Engineer: The target is a DUF3795 domain-containing protein from Bacillota: MKKNDLLRLIAPCGLLCYTCDAMKDGVINKAAKRLLYVLGSYDSFLESSPEARPISEKYSSFKEVLEYLANVKCNGCREDRCLKTNCFVPECTQNHNILFCYECKDFPCDRTGFSDDLKEKWIRKNKKIEEIGIEKFFEEEKDLPHYSS

The starting design is a 71-residue minibinder: GLSRERTRQILDAPLEPIAALAYHRARRNGDPDPPPPDAPARDIDDFEGAPFTPEEMEAFREFYDAIRRLL

In silico complex, binder last:
């Protein structure tokens, strides 16, 4: 995987955009698109069959979630502003012409407004990126839980 | 994005839609005694060898594995 592809999937804070449920071409978005494609041929048949109506109701709720996940639009926080938070880290790193917070002389700083838990993760992820590089970091982190790792 | 509660709801009843599709496909294929559309299942692999192709099964596995990473 090219360096620019990895930088799209790894935020400047060291969290993975790859595993975010809002990420276009992230792991969830890709899986949702594929499953929606597989299921597409059964939609119209389920809706047209009265004896399948109880089945169709259970499927409809699931499909709404699947369609939402298949149509997410975030391109990662280096490119798009995150609607979930008012995070300044991507703008800060861009203004300092650095790729990750560990490259800043003030790292770790108190200006992020992170909760204690997020600050601990921020420091740990950035130090790991510095130690092992982005390629090995992504390979080790891509299968970990997004919020609880 | 998905909340932790909504993610858990998907995981707690993740297989009902798939059981429904398995029933429907079995009927389309002429199975005279298909499993009921609400048959209990604990794992996506409970549908291995059902009317789904290996490619379809992989799509189901990929989706549930990806969603589980939100927890």
């Amino acid at each position: 995987m090219k360096k620019n592809d990895l930088l799209r999937l790894i935020a400047p804070c060291g969290l993975l955009c790859y595993t975010c449920d809002a990420m276009k071409d992230g792991v969830i978005n890709k899986a949702a698109k594929r499953l929606l494609y597989v299921l597409g041929s059964y939609d119209s048949f389920l809706e047209s069959s009265p004896e399948a109506r109880p089945i169709s109701e259970k499927y409809s709720s699931f499909k709404e979630v699947l369609e939402y996940l298949a149509n997410v639009k975030c391109n990662g926080c280096r490119e798009d502003r995150c609607l979930k938070t008012n995070c300044f880290v991507p703008e800060c790193t861009q203004n300092h012409n650095i790729l990750f917070c560990y490259e800043c002389k003030d790292f770790p700083c108190d200006r992020t407004g992170f909760s204690d838990d997020l600050k601990e993760k921020w420091i740990r992820k950035n130090k790991k990126i510095e130690e092992i590089g982005i390629e090995k970091f992504f390979e080790e982190e891509k299968d970990l839980p997004h919020y609880s790792s | 994005g998905l909340s932790r509660e909504r993610t858990r709801q998907i995981l707690d009843a993740p297989l009902e839609p798939i059981a429904a599709l398995a029933y429907h496909r079995a009927r389309r294929n002429g199975d005279p005694d298909p499993p009921p559309p609400d048959a209990p299942a604990r794992d996506i692999d409970d549908f291995e060898g059902a009317p789904f192709t290996p490619e379809e099964m992989e799509a189901f596995r990929e989706f549930y594995d990806a969603i589980r990473r939100l927890l």

Where do they meet?

Analyst: Binder helix 1 lies against target Y42, F45, I55 and Y59. Helix 2 runs along target V38, L35 and I28 toward the loop around H146. All structures and binding outcomes here come from computation, not measurement.

Engineer: In the first trial, does A to L at binder position 20 loosen the hold on the target?

Analyst: No, the predicted hold is unaffected. In this helix 1 position, leucine touches only target I55, as alanine does. The starting design remains the incumbent, the best so far.

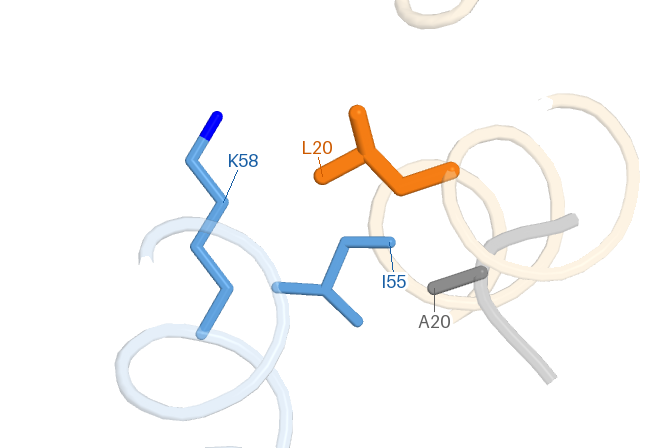
A to L at position 20 near target I55 and K58, with the old side chain gray, the new one orange and target residues blue. In every panel, a dashed line is a polar contact in that particular model; the discussion ignores those that don't recur across predictions.

Engineer: Does F to Y at position 60, in helix 2, enhance affinity?

Analyst: No, predicted affinity is comparable. Tyrosine keeps target L35 but loses L39, while helix 1 gains contacts. The replacement is not kept.

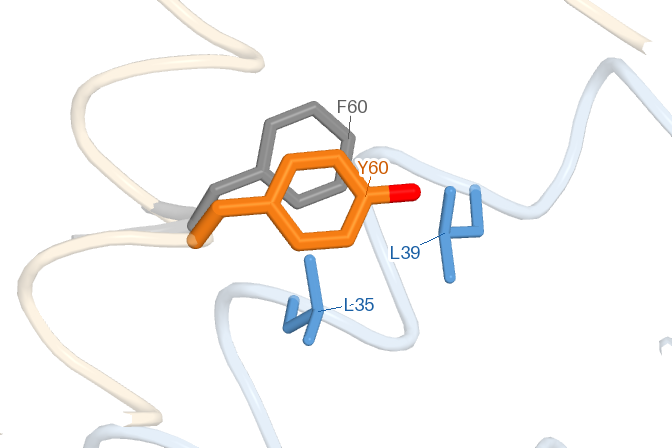
F to Y at position 60, with target L35 and L39.

Engineer: Does E to I at position 16, in helix 1, strengthen or weaken binding?

Analyst: Neither; predicted binding stays about the same. Glutamate only grazes target K58, and isoleucine rests against it without evident benefit. The incumbent stays.

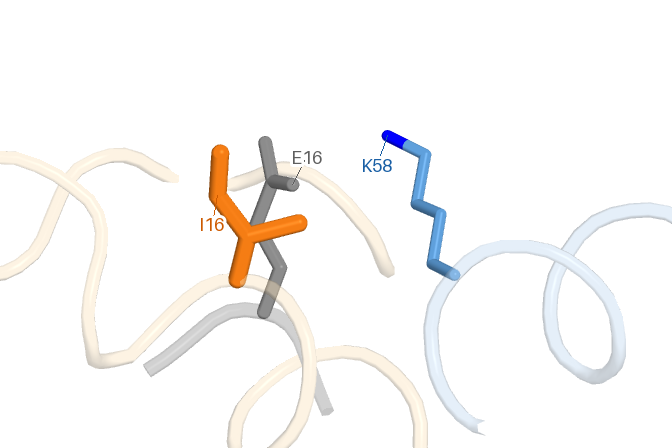
E to I at position 16, with target K58.

Engineer: Should I prioritize P to V at position 17?

Analyst: Yes, predicted binding rises, making this the incumbent. Both residues touch target Y59. Elsewhere some contacts go, while binder A13 reaches target F62 and binder E56 hydrogen-bonds to target Y42. Proline lacks a backbone amide hydrogen, so removing it may let helix 1 settle better.

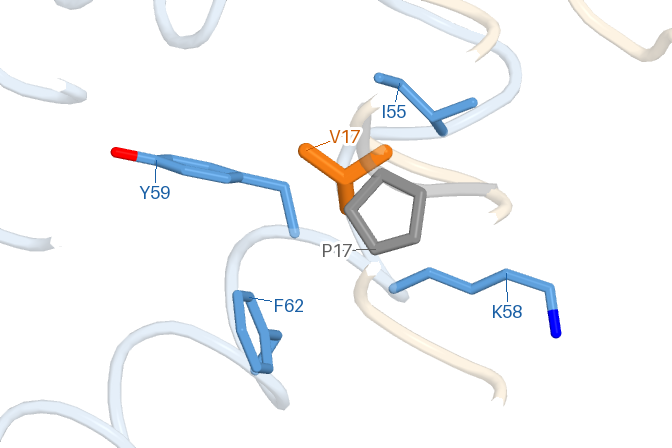
P to V at position 17, with target I55, K58, Y59 and F62.

Engineer: What would you anticipate from A to M at position 66?

Analyst: A large predicted decline, so it is dropped. Alanine in helix 2 fits against target V27 and I28. Methionine keeps only I28, and binder F63 loses target L69. The space is probably too tight for a long side chain.

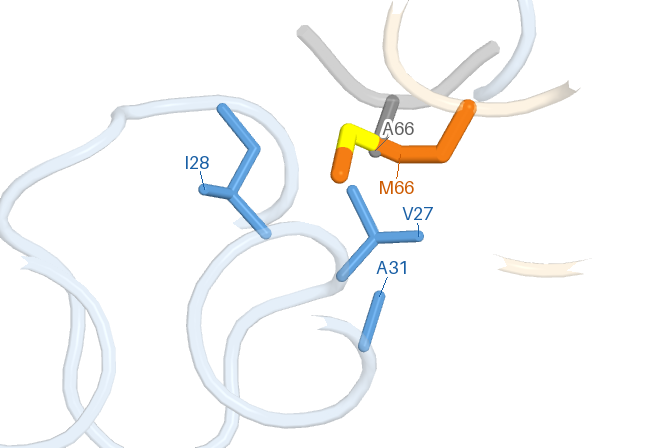
A to M at position 66, with target V27, I28 and A31.

Engineer: Characterise the outcome of L to E at position 70.

Analyst: Severely impaired binding is predicted, and the incumbent stays. Leucine, ending helix 2, touches target D21, I28 and H146. Glutamate gains a salt bridge to target K84 but puts negative charge beside D21, which also loses its hydrogen bond to binder L2. Repulsion plausibly outweighs the new bridge.

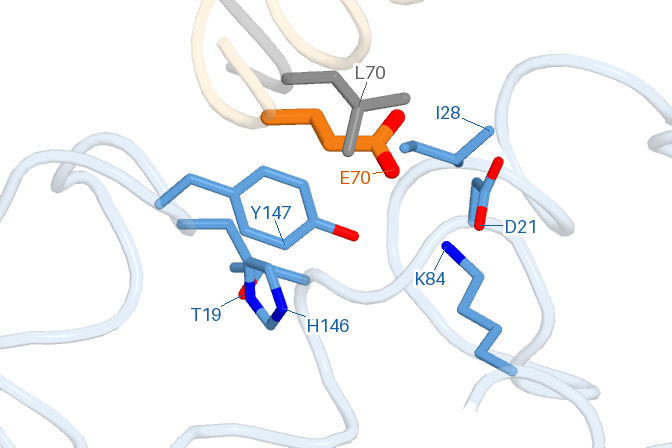
L to E at position 70, with target D21, I28, K84 and H146.

Engineer: Does R to Y at position 27 reduce the hold?

Analyst: Yes, the modelled hold is reduced, so arginine stays. From helix 1 it forms a salt bridge with target E51. Tyrosine still touches E51 but cannot pair with its charge, which likely explains the loss.

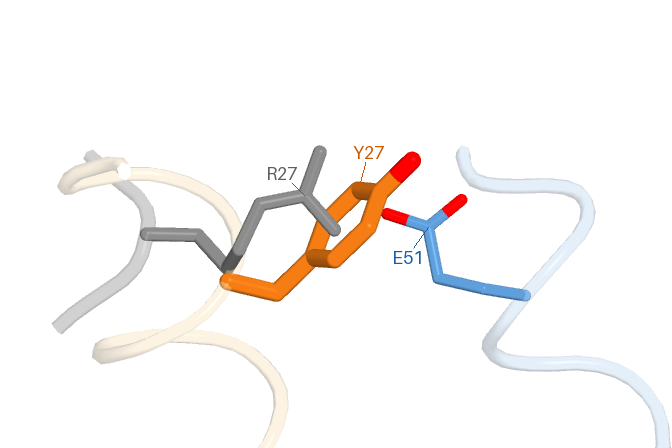
R to Y at position 27, with target E51.

Engineer: Do A to L at position 20 and Y to F at position 23 together enhance affinity?

Analyst: Yes, predicted affinity is enhanced, and both enter the incumbent. Where alanine meets only target I55, leucine now also reaches F45, E51 and A52. Phenylalanine lies against E51, which tyrosine hardly reaches. Helix 1 seems to fit more snugly, though this trial cannot divide the credit.

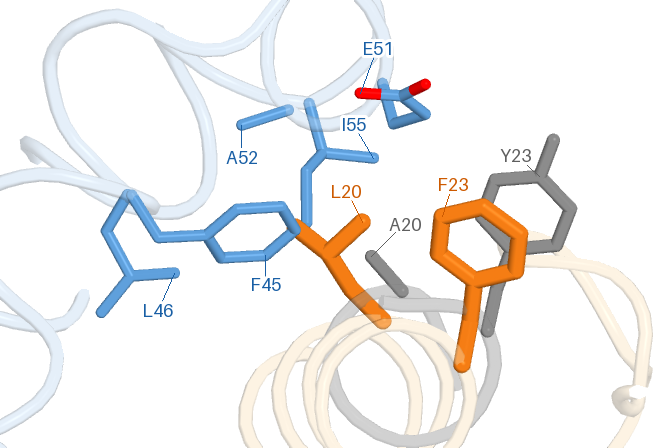
A to L at position 20 and Y to F at position 23, with target F45, E51, A52 and I55.

Engineer: Does E to R at position 16 strengthen or weaken binding?

Analyst: It is predicted to weaken it greatly and is dropped. In this incumbent, glutamate forms a salt bridge with target K58. Arginine loses that, and binder L20 and L21 lose target F45. Since uncharged isoleucine is tolerated in the earlier design, positive charge beside the lysine may be the main problem.

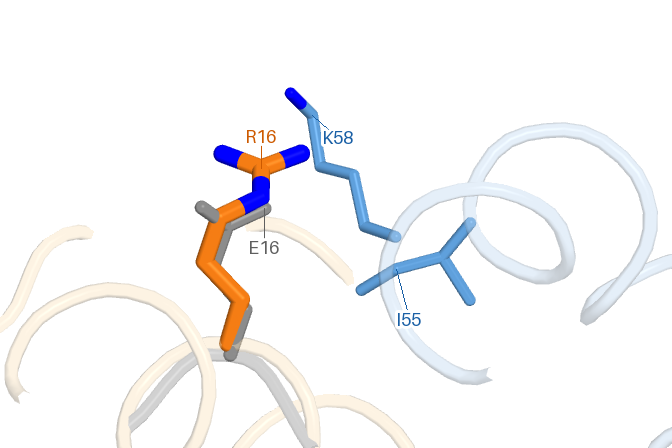
E to R at position 16, with target I55 and K58.

Engineer: Should I prioritize L back to A at position 20?

Analyst: No, predicted binding falls, so leucine stays. Alanine retains target I55 but gives up F45, E51 and A52. Leucine therefore contributes here despite being neutral in the first trial, perhaps because binder V17 or F23 helps position it.

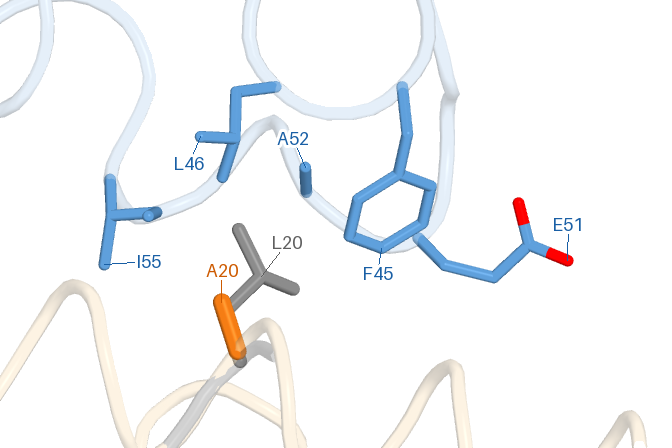
L to A at position 20, with target F45, E51, A52 and I55.

Engineer: What would you anticipate from F to Y at position 23 with H to L at position 24?

Analyst: A steep predicted decline; neither is kept. Position 23 still touches target E51. Position 24 keeps target F45 but trades Y42 for L46, and binder L20 loses target F45 and E51. The helix 1 fit appears disturbed, but either replacement could be responsible.

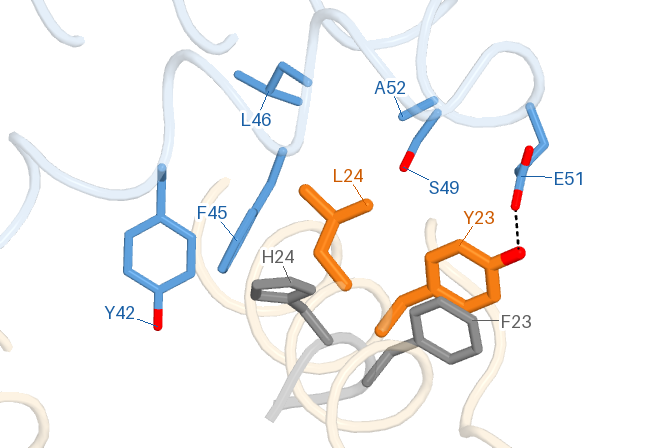
F to Y at position 23 and H to L at position 24, with target Y42, F45, L46 and E51.

Engineer: Characterise the outcome of P to L at position 14.

Analyst: Improved binding is predicted, giving a new incumbent. Both residues touch target F62, so the contacts do not explain the gain. Leucine may suit helix 1 better or cover the aromatic ring more fully.

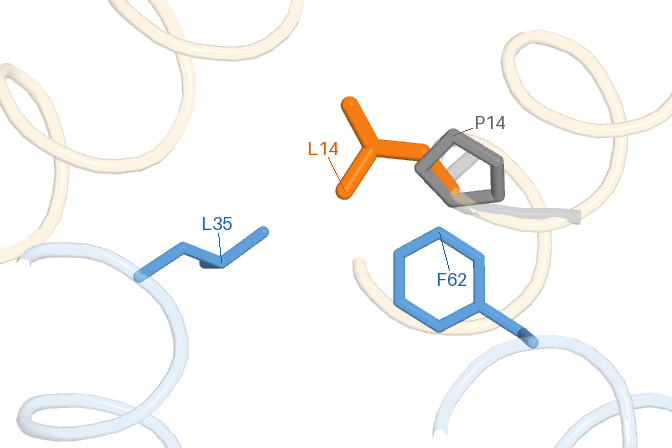
P to L at position 14, with target L35 and F62.

Engineer: Does L to F at position 70 weaken the hold?

Analyst: No, the predicted hold is about the same, and leucine stays. Phenylalanine keeps target I28 and H146 but loses D21, while nearby contacts rearrange. Either hydrophobic side chain seems acceptable here.

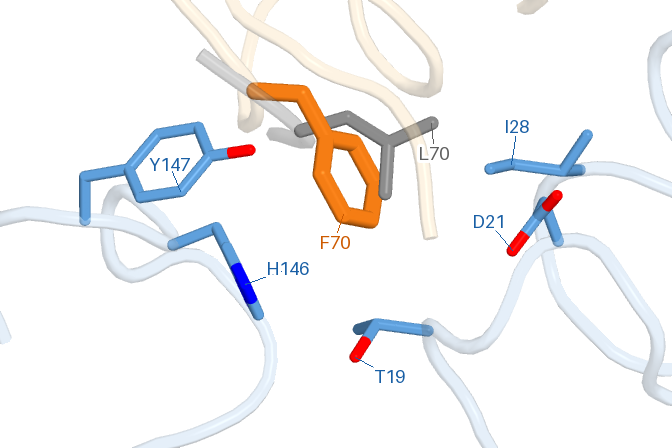
L to F at position 70, with target D21, I28 and H146.

Engineer: Do E to K at position 58 and R to I at position 69 together enhance affinity?

Analyst: No, computed affinity is comparable, and neither is kept. In helix 2, lysine replaces a salt bridge to target R34 with a like-charge encounter. Isoleucine loses arginine's bridge to target D143 but touches P145 and retains the backbone hydrogen bond to H146. Those bridges may matter little, or the new packing may compensate.

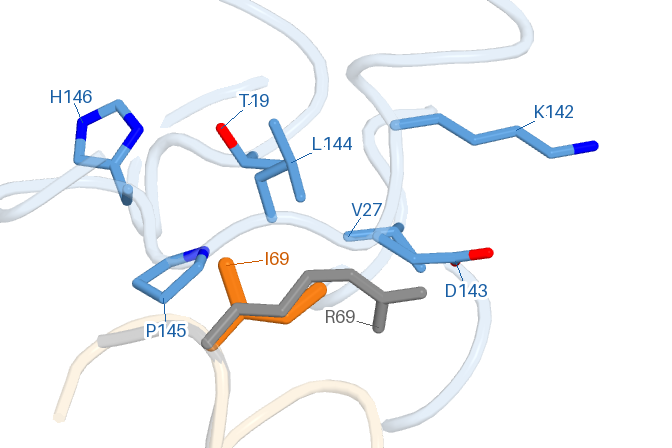
R to I at position 69, with target T19, D143, P145 and H146.

Engineer: Does I to P at position 67 strengthen or weaken binding?

Analyst: It is predicted to weaken it, so isoleucine stays. Both touch target I28, but binder I10 and A13 lose target F62. Proline probably distorts helix 2 and shifts the binder.

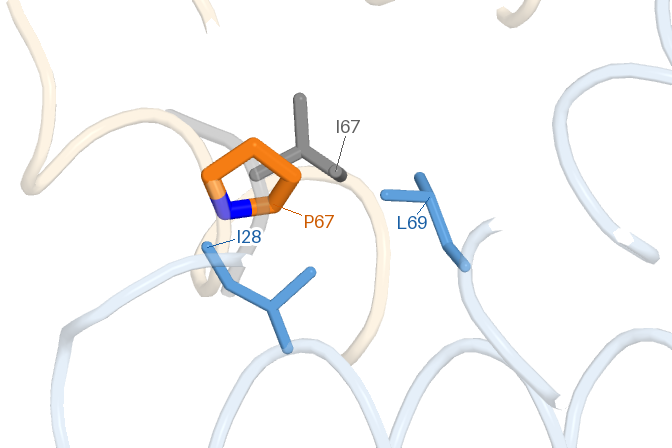
I to P at position 67, with target I28 and L69.

Engineer: Should I prioritize E to T at position 55?

Analyst: There is no particular reason to; predicted binding is essentially unchanged. Either residue in this helix 2 position only brushes target R34 and V38. The incumbent stays.

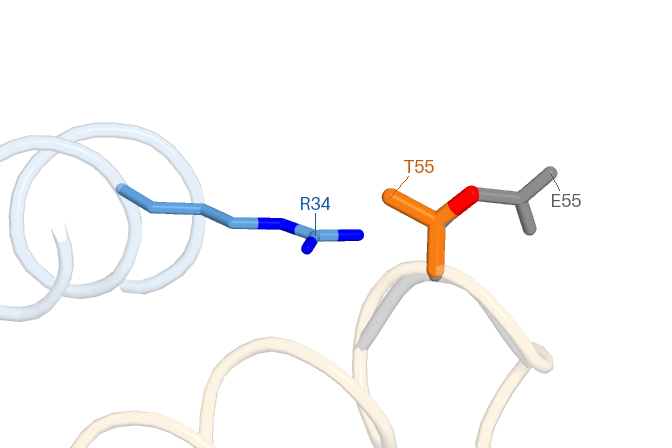
E to T at position 55, with target R34.

Engineer: What would you anticipate from R to A at position 69?

Analyst: Essentially no predicted change, and arginine stays. Alanine gives up target T19, V27 and the D143 salt bridge, keeping the backbone hydrogen bond to H146. As the isoleucine variant also suggests, this side chain seems dispensable.

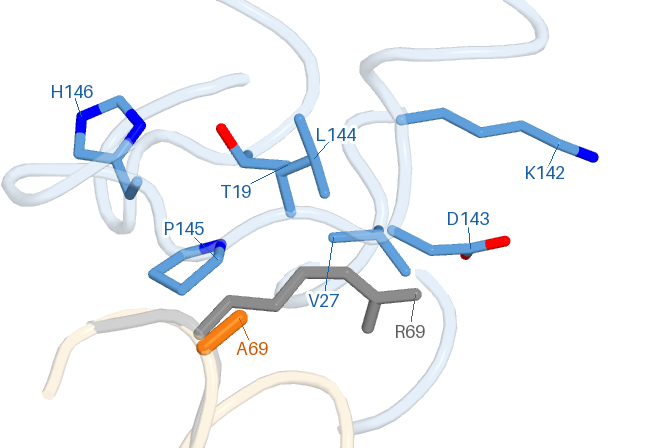
R to A at position 69, with target T19, V27, D143 and H146.

Engineer: Characterise the outcome of V to A at position 17.

Analyst: Predicted binding is about the same, and valine stays. Alanine also touches target Y59, suggesting that the earlier gain comes from removing proline more than from valine's shape.

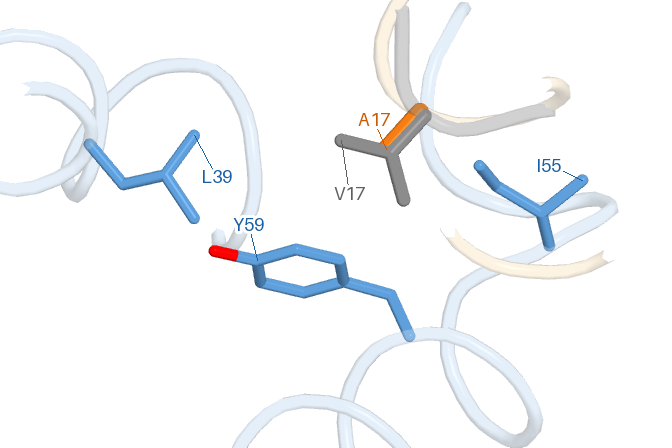
V to A at position 17, with target L39, I55 and Y59.

Engineer: Which design is best overall?

Analyst: The one carrying L14, V17, L20 and F23, with a confidently modelled interface and far better predicted binding than the start: GLSRERTRQILDALLEVIALLAFHRARRNGDPDPPPPDAPARDIDDFEGAPFTPEEMEAFREFYDAIRRLL

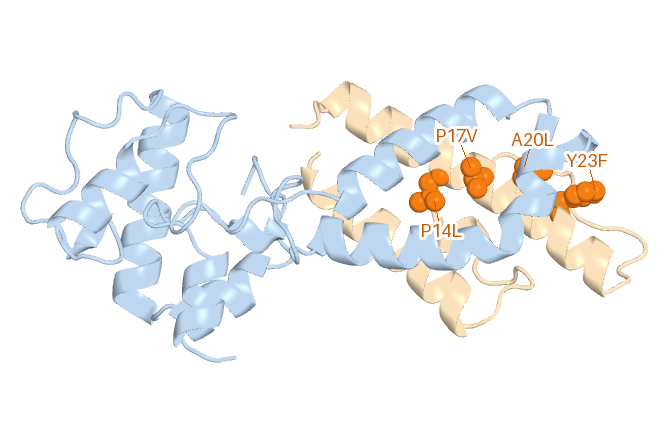
The final complex, with the target pale blue, the binder pale orange and side chains differing from the start as orange spheres.

Engineer: What does this target want from a binder?

Analyst: The predictions favor two largely hydrophobic helical faces. On helix 1, they favor leucine at 14 against target F62, valine or alanine at 17 against target Y59, and leucine at 20 between target F45 and I55, with binder F23 and H24 retained alongside. Binder R27 pairs with target E51, and binder E16 with target K58.

On helix 2, binder F63 sits among target L35, F62 and L66, though no trial tests it. Position 66 appears to need a small side chain, and 70 a hydrophobic one, both against target I28. Positions 55 and 69 look permissive, and 60 accepts either aromatic tried.

The predictions argue against proline at 14, 17 or 67, bulk at 66, losing the positive charge at 27, and placing positive charge at 16 or negative charge at 70.